# Designing a nanobody against a RelE/ParE family toxin

The target is a type II toxin-antitoxin system RelE/ParE family toxin from Pseudomonadota.

Target sequence: MRRLVIEPPARADIKAIRAYSRRAFGSGAQQKYGALMRRAFVLLCADPERAGAQRREDLPRAPYVFHLRHARTRGAAPKTARHFIIFTFDEAALTVLRVLHDSMDVPQRLGDD

Starting nanobody, numbered sequentially along the chain: QVQLQESGGGLVQAGGSLRLSCAASGRGPDPFAYAWFRQTPGKEREFVAAIYLDLDLTLYADSVKGRLTISRGNAKNTVSLQMNVLKPDDTAVYYCAADRPRRSSKYAYWGQGTQVTVSS

A model of the two together, with the target as the first chain:
Amino acid sequence: MRRLVIEPPARADIKAIRAYSRRAFGSGAQQKYGALMRRAFVLLCADPERAGAQRREDLPRAPYVFHLRHARTRGAAPKTARHFIIFTFDEAALTVLRVLHDSMDVPQRLGDD
Amino acid sequence: QVQLQESGGGLVQAGGSLRLSCAASGRGPDPFAYAWFRQTPGKEREFVAAIYLDLDLTLYADSVKGRLTISRGNAKNTVSLQMNVLKPDDTAVYYCAADRPRRSSKYAYWGQGTQVTVSS
């Protein structure tokens, strides 16, 4: 099990997602979406090359991308997952670079770091 | 500059409970995140739980989900790990770790560890 490191831009991404979810859909939806993200982080820390994780050699630093849909469990999870986790890893740690909405331009947003 | 002190370890029978505490002291800004890891002899250190205070985010390893709870402690700059329904497999040295607030880090600060032993 790798350590989880969340980079400052990803910290901001998560904070924005939490604020939007609460504002738009209430605290119940916020908690469910938070649980989805938490599950994704744990799954990736255990196995960063799991099904749904893809290396993006076309992106700067060739990070891995994992869509939150791949961390859903049946009825307990939010109906719709909308974000990618952008990450790198080594044997010691999983490092989350960004958490971006699936409508966003990943090359541009990753480069803004 | 940040110093971490764990407490609350000990011997407990299977099914029992313990509460671990980690207190941060020293100069500089408070830690951004705290985590608990555990290690048994001959094995790699295993992630248990983390709390990201500014994000109101907690994370748990699947092996401890529903049994262990990380939370803010009662005292300033403390975090707790409530451990319920303990199993012999939970026997390990438990380490508190903290992230640096200024830059991304791979949990740069670690305590000395506290032993938890769960008997059958």

All structures and outcomes here are computer predictions, and none is measured in a laboratory.

## Around the target's R11

The first candidate changes the nanobody in CDR1, with F32→N and A33→S, and in CDR3, with K106→R. The modelled interface improves. N32 gives up most of the phenylalanine's contact with target R11, but S33 adds a hydrogen bond to that arginine. R106 rests against target V5 as the lysine did, without its salt bridge to target D90. In CDR2, the unchanged D54 gains salt bridges to target R11 and K15. Polar partners plausibly suit this positively charged patch, though no single change can be credited. All three carry forward into the best design so far.

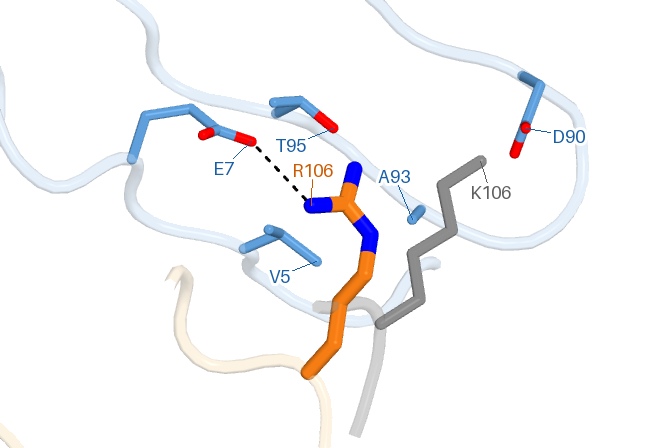
K106→R near target V5, E7 and D90, with the old side chain gray, the new one orange and target residues blue. Dashes in these pictures mark polar contacts in a single prediction; some don't hold up in repeat predictions, and the text doesn't count them.

Next come S33→Y, Y52→V and D54→Y. The combination is computed to be strongly unfavorable, with no reliable binding arrangement, and is dropped. The tyrosines replace two small polar partners of target R11, one of them charged. In CDR2, valine cannot reproduce the hydrogen bond from Y52 to the backbone of target L4, and has less reach toward target L4 and I6. Any of these losses could matter.

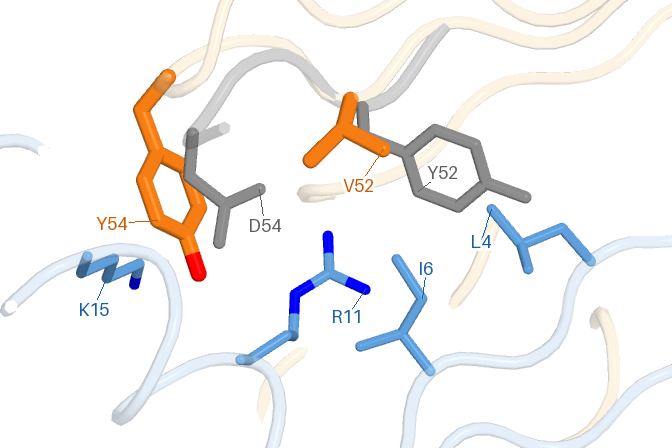
D54→Y and Y52→V laid onto the earlier design's pose, with target L4, I6, R11 and K15.

## Along the target's first strand

With L59→V in CDR2 and R103→N and S104→K in CDR3, the modelled interface deteriorates sharply and the nanobody has no dependable placement. In the best design so far, L59 lies against target L4, a hydrophobic contact that the shorter valine may not reach. R103 only grazes target P8, while S104 skims target V5 through P8, where a long lysine might be hard to fit. The changes are not kept.

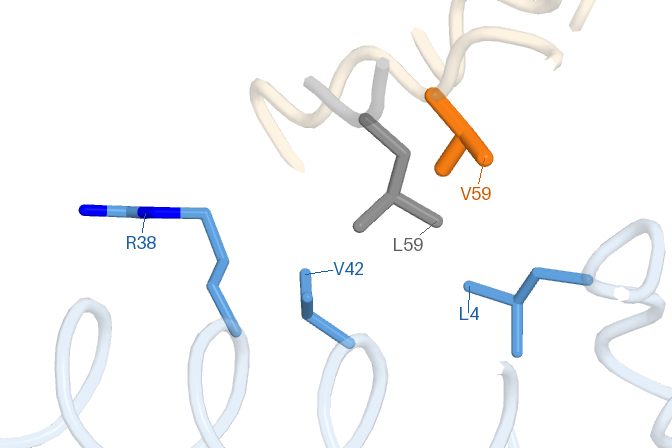
L59→V with target L4, R38 and V42.

A candidate carrying Y52→G, R102→Q and S104→D is predicted to bind far more weakly. It yields no trustworthy complex and is set aside. Glycine removes both the ring and the hydroxyl that Y52 presents to the target's strand. Aspartate at 104 would bring a negative charge near target E7, a possible repulsion. R102 has only a faint contact with target P8 to lose.

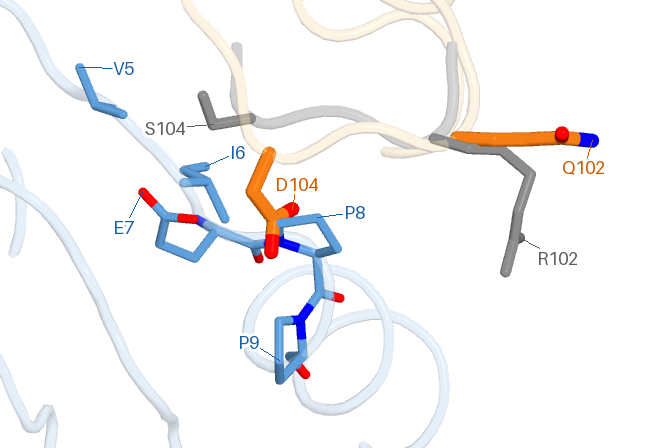
S104→D and R102→Q laid onto the earlier design's pose, with target V5, I6, E7, P8 and P9.

Combining Y52→L and L59→F with D99→T in CDR3 is computed to be highly unfavorable. The binding mode becomes uncertain, so the existing contacts offer the only clues. Leucine keeps position 52 hydrophobic but cannot hydrogen-bond through its side chain, and phenylalanine adds bulk beside target L4. Threonine lacks the charge for the salt bridge between D99 and target R11. None of the three is retained.

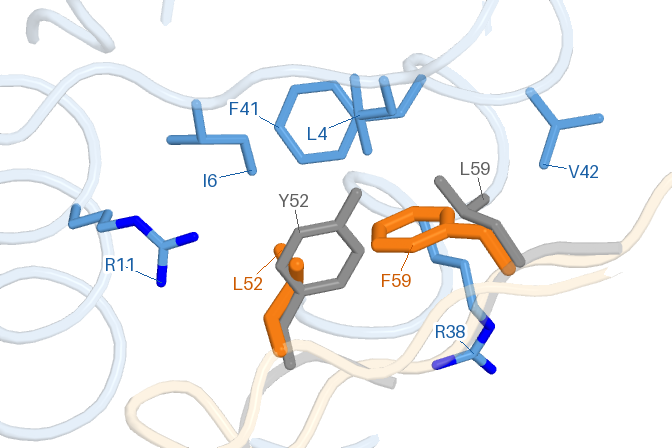
L59→F and Y52→L with target L4, I6, R11, R38, F41 and V42.

## CDR2 and the target's helices

The next candidate pairs L57→F in CDR2 with two returns to starting residues, S33→A and R106→K. The modelled interface deteriorates greatly, although the nanobody still finds a position on the target. Alanine loses the hydrogen bond to target R11, and K106 has no consistent partner. F57 meets target R38 and F41 just as leucine does, but Y52 no longer nestles against target L4. The larger ring may disturb the fit of neighboring CDR2 residues, though its effect is not isolated. The best design so far stands.

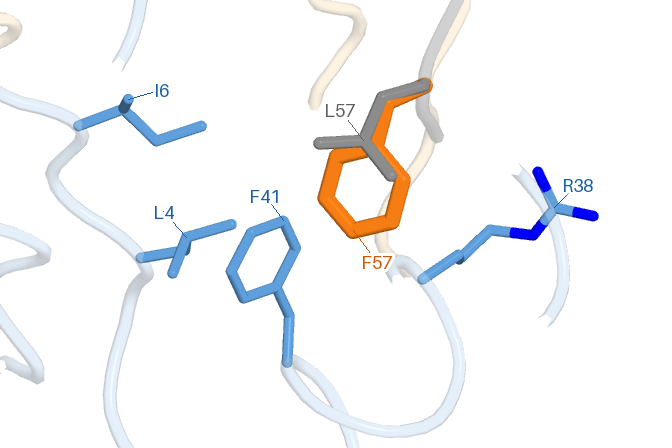
L57→F with target L4, I6, R38 and F41.

When Y52→V, D56→Q and D99→Q are made together, predicted binding is much weaker and no credible pose emerges. The glutamines can form hydrogen bonds, but they remove the charges that pair D56 with target R18 and D99 with target R11. Because the tyrosine's hold on the target's strand goes too, the result cannot say whether either salt bridge is needed. The candidate is discarded.

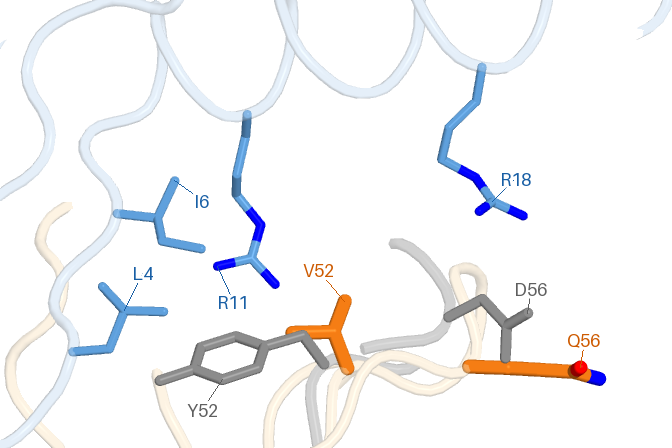
Y52→V and D56→Q laid onto the earlier design's pose, with target L4, I6, R11 and R18.

Three changes within CDR2, D54→I, L55→I and L57→F, are computed to be very unfavorable. Here the pose shifts. I54 takes over the place of L55 against target R11, I14 and K15, without the aspartate's salt bridges. I55 moves to target M37, R38 and F41, and F57 extends its contacts to target L4 and V42. New backbone hydrogen bonds also form with target R18, R38 and R11. These gains apparently fail to make up for the lost charge pairing or the altered fit, and the changes go no further.

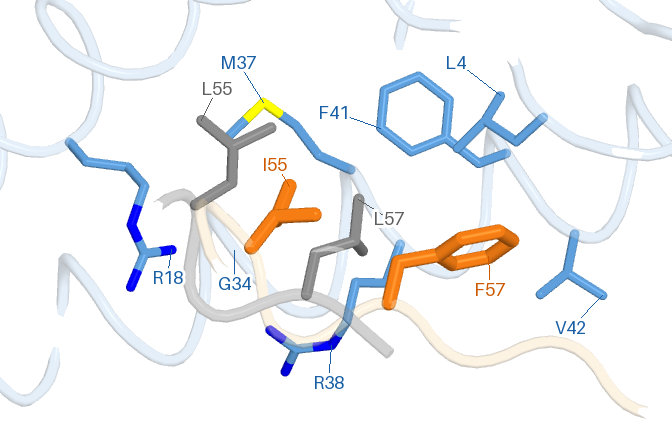
L55→I and L57→F with target L4, M37, R38, F41 and V42.

For N32→F, D54→V and D99→G, the modelled interface deteriorates severely, leaving the nanobody's position unresolved. Phenylalanine at 32 lies against target R11 in the starting design, so it can be accommodated in that setting. The likelier problem is that both aspartates paired with target R11 disappear at once, along with the salt bridge to target K15. This set is also dropped.

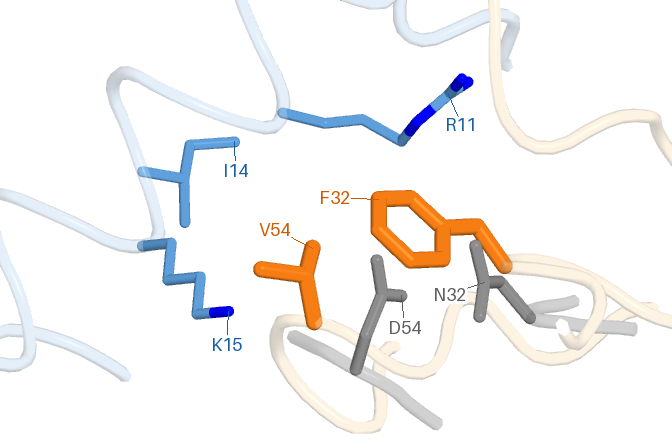
D54→V and N32→F with target R11, I14 and K15.

## CDR3 and the tip of CDR2

The following candidate has P29→A in CDR1, together with R102→G and R106→K. Predicted binding is essentially unchanged. Neither proline nor alanine at 29 engages the target consistently, and position 102 brushes target P8 whether it is arginine or glycine. K106 sits more loosely against target V5 than the arginine. All three positions seem tolerant of these changes, which suggests that the earlier loss with S33→A, L57→F and R106→K owes little to the lysine. With nothing gained, the best design so far stays.

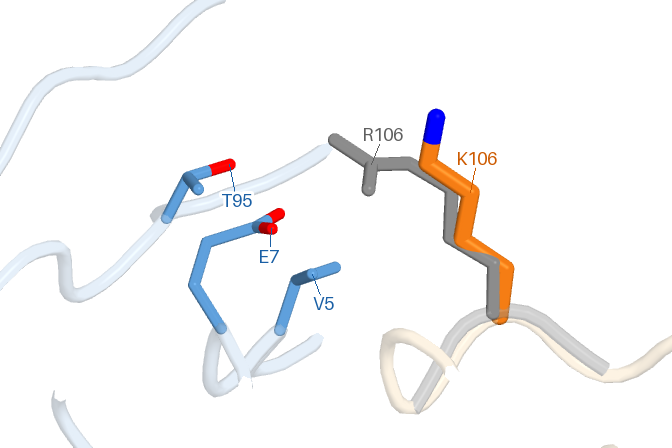
R106→K with target V5, E7 and T95.

L55→I, S104→L and R106→K together are computed to be markedly unfavorable, and the nanobody cannot be placed with confidence. Since the lysine is tolerated in the previous candidate, suspicion falls on the other two. L55 fits against target R11, I14 and K15, and isoleucine, which branches closer to the backbone, may suit that surface poorly. Leucine at 104 could crowd the stretch around target E7. Nothing is carried forward.

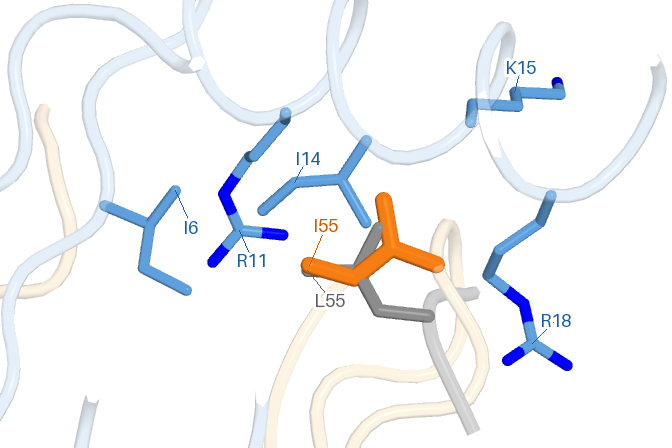
L55→I with target I6, R11, I14, K15 and R18.

A candidate with Y52→R, D56→Y and R103→T is predicted to bind much more weakly, with no convincing pose. Arginine would put a positive charge against hydrophobic target L4 and I6, close to the positive target R11. Tyrosine at 56 trades the salt bridge to target R18 for bulk, while position 103 has little contact at stake. The repeated loss of Y52 is a plausible cause, and the candidate is left behind.

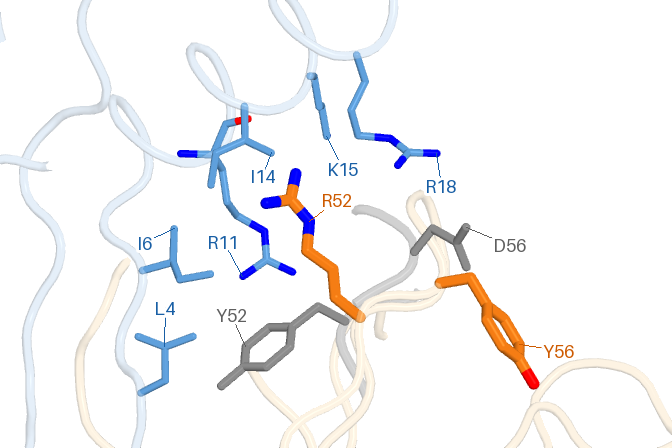
Y52→R and D56→Y laid onto the earlier design's pose, with target L4, I6, R11 and R18.

With D56→G, R102→G and R103→L, the nanobody is predicted to bind more tightly. G56 gives up the salt bridge to target R18 and just brushes target R38. G102 remains in light contact with target P8, and L103 grazes target I6 as well as P8. Elsewhere, the backbone of L55 gains a hydrogen bond to target R38, and N32 settles against target R11. Meanwhile D54 lets go of target K15, and Y52 of target I6. Glycine may let CDR2 seat itself differently, and removing two arginines may ease the approach to a positively charged surface. All three changes enter the best design so far.

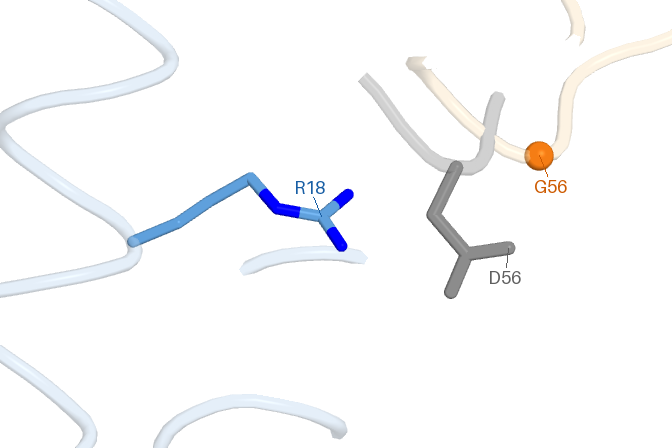
D56→G with target R18.

On this new background, D54→V, L57→F and S104→L make the modelled interface deteriorate drastically, and no reliable complex is found. Valine removes the salt bridge that D54 still makes with target R11. The other two changes enlarge side chains that already sit against the target, L57 at target R38 and F41, and S104 at target E7. Lost charge and crowding are both possible explanations. The changes are not adopted.

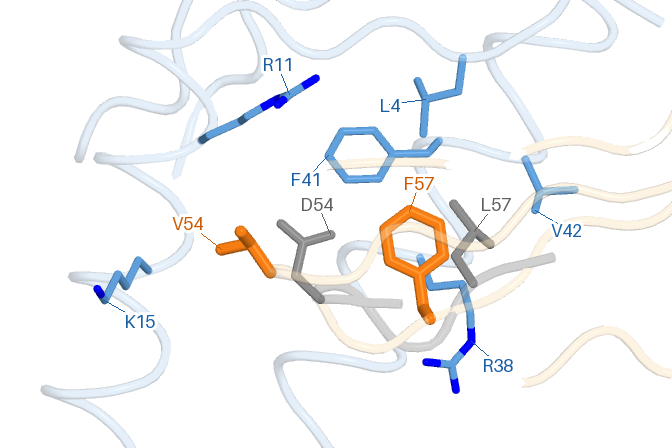
L57→F and D54→V with target L4, R11, R38 and F41.

Y52→R, L55→I and R106→Y are computed to be deeply unfavorable, again without a dependable pose. In the best design so far, Y52 holds target L4, and L55 lies against target I6 and I14. R106 now has a salt bridge to target E7 in addition to its contact with target V5, and tyrosine cannot supply that charge. With all three sites altered, the blame cannot be divided, and none of the changes is kept.

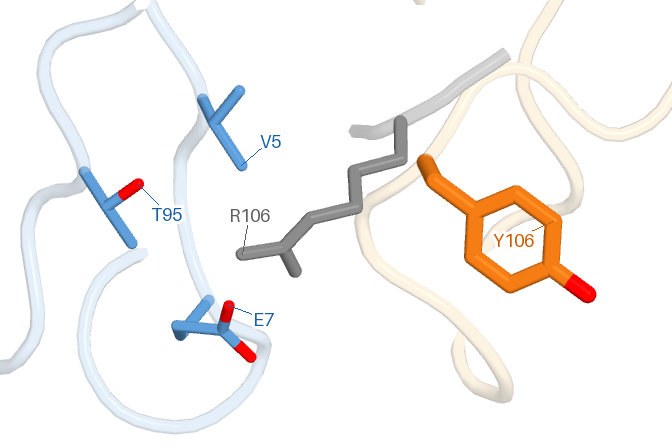
R106→Y laid onto the earlier design's pose, with target V5, E7 and T95.

Another candidate combines P29→A with the reversals G56→D and L103→R. It is predicted to bind more weakly. Position 29 still has no regular partner, R103 grazes only target P8, and D56 lightly touches target R18 and R38 without restoring its salt bridge. Some earlier contacts return: S33 with target R11, Y52 with target I6, and D54 with target K15. However, N32 loses its close contact with target R11, and L55 loses target I6 and its hydrogen bond to target R38. Since G102 remains and A29 is tolerated earlier, the advantage probably comes from G56, L103 or both. The best design so far keeps them.

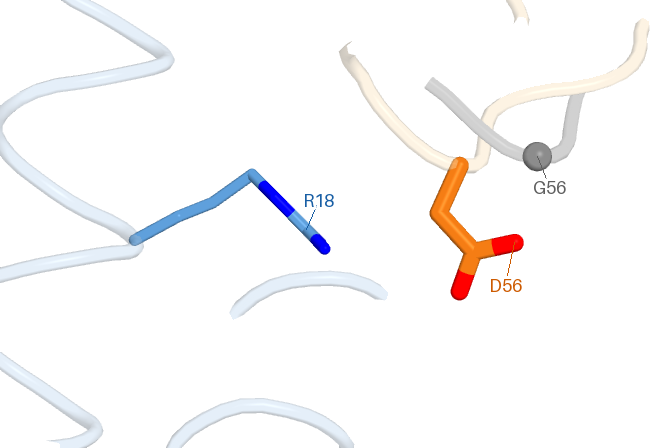
G56→D with target R18.

## The whole interface

The best design overall carries F32→N, A33→S, D56→G, R102→G, R103→L and K106→R. It is predicted to bind far more tightly than the starting nanobody, though confidence in its modelled interface is only moderate.

Final sequence: QVQLQESGGGLVQAGGSLRLSCAASGRGPDPNSYAWFRQTPGKEREFVAAIYLDLGLTLYADSVKGRLTISRGNAKNTVSLQMNVLKPDDTAVYYCAADRPGLSSRYAYWGQGTQVTVSS

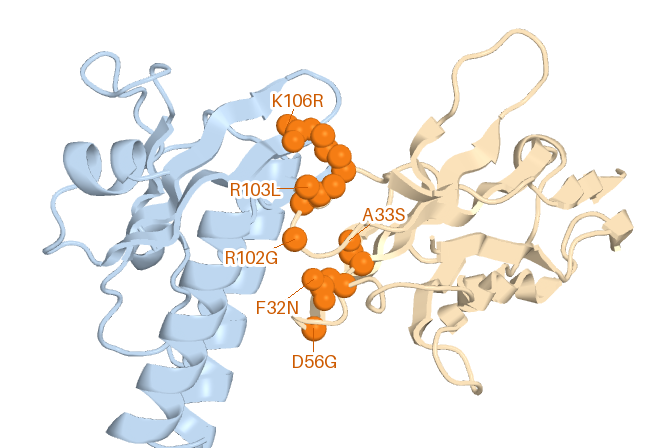
The final complex, with the target pale blue, the nanobody pale orange and side chains that differ from the start as orange spheres.

Along the target's first strand, the predictions favor tyrosine at nanobody position 52, whose side chain both touches target L4 and hydrogen-bonds to its backbone. Framework F47 lies against target R3, and S105 hydrogen-bonds to the backbone of target I6. A small serine at 104 fits beside target E7. R106 reaches target V5 and E7, although lysine is tolerated there in an earlier design.

On the target's helices, the predictions favor aspartates at nanobody positions 54 and 99, both paired with target R11, with N32 alongside. Leucines cover the neighboring surface: L55 at target I6 and I14, L57 at target R38 and F41, and L59 at target L4 and V42. Glycine at 56 and leucine at 103 are favored as a pair, and salt bridges to target K15 and R18 appear dispensable.

The predictions argue against replacing Y52, removing the charge at 54 or 99, reshaping the three CDR2 leucines, or enlarging S104. Every candidate that does one of these is computed to be much less favorable, though always in company with other changes, so each individual preference remains an inference.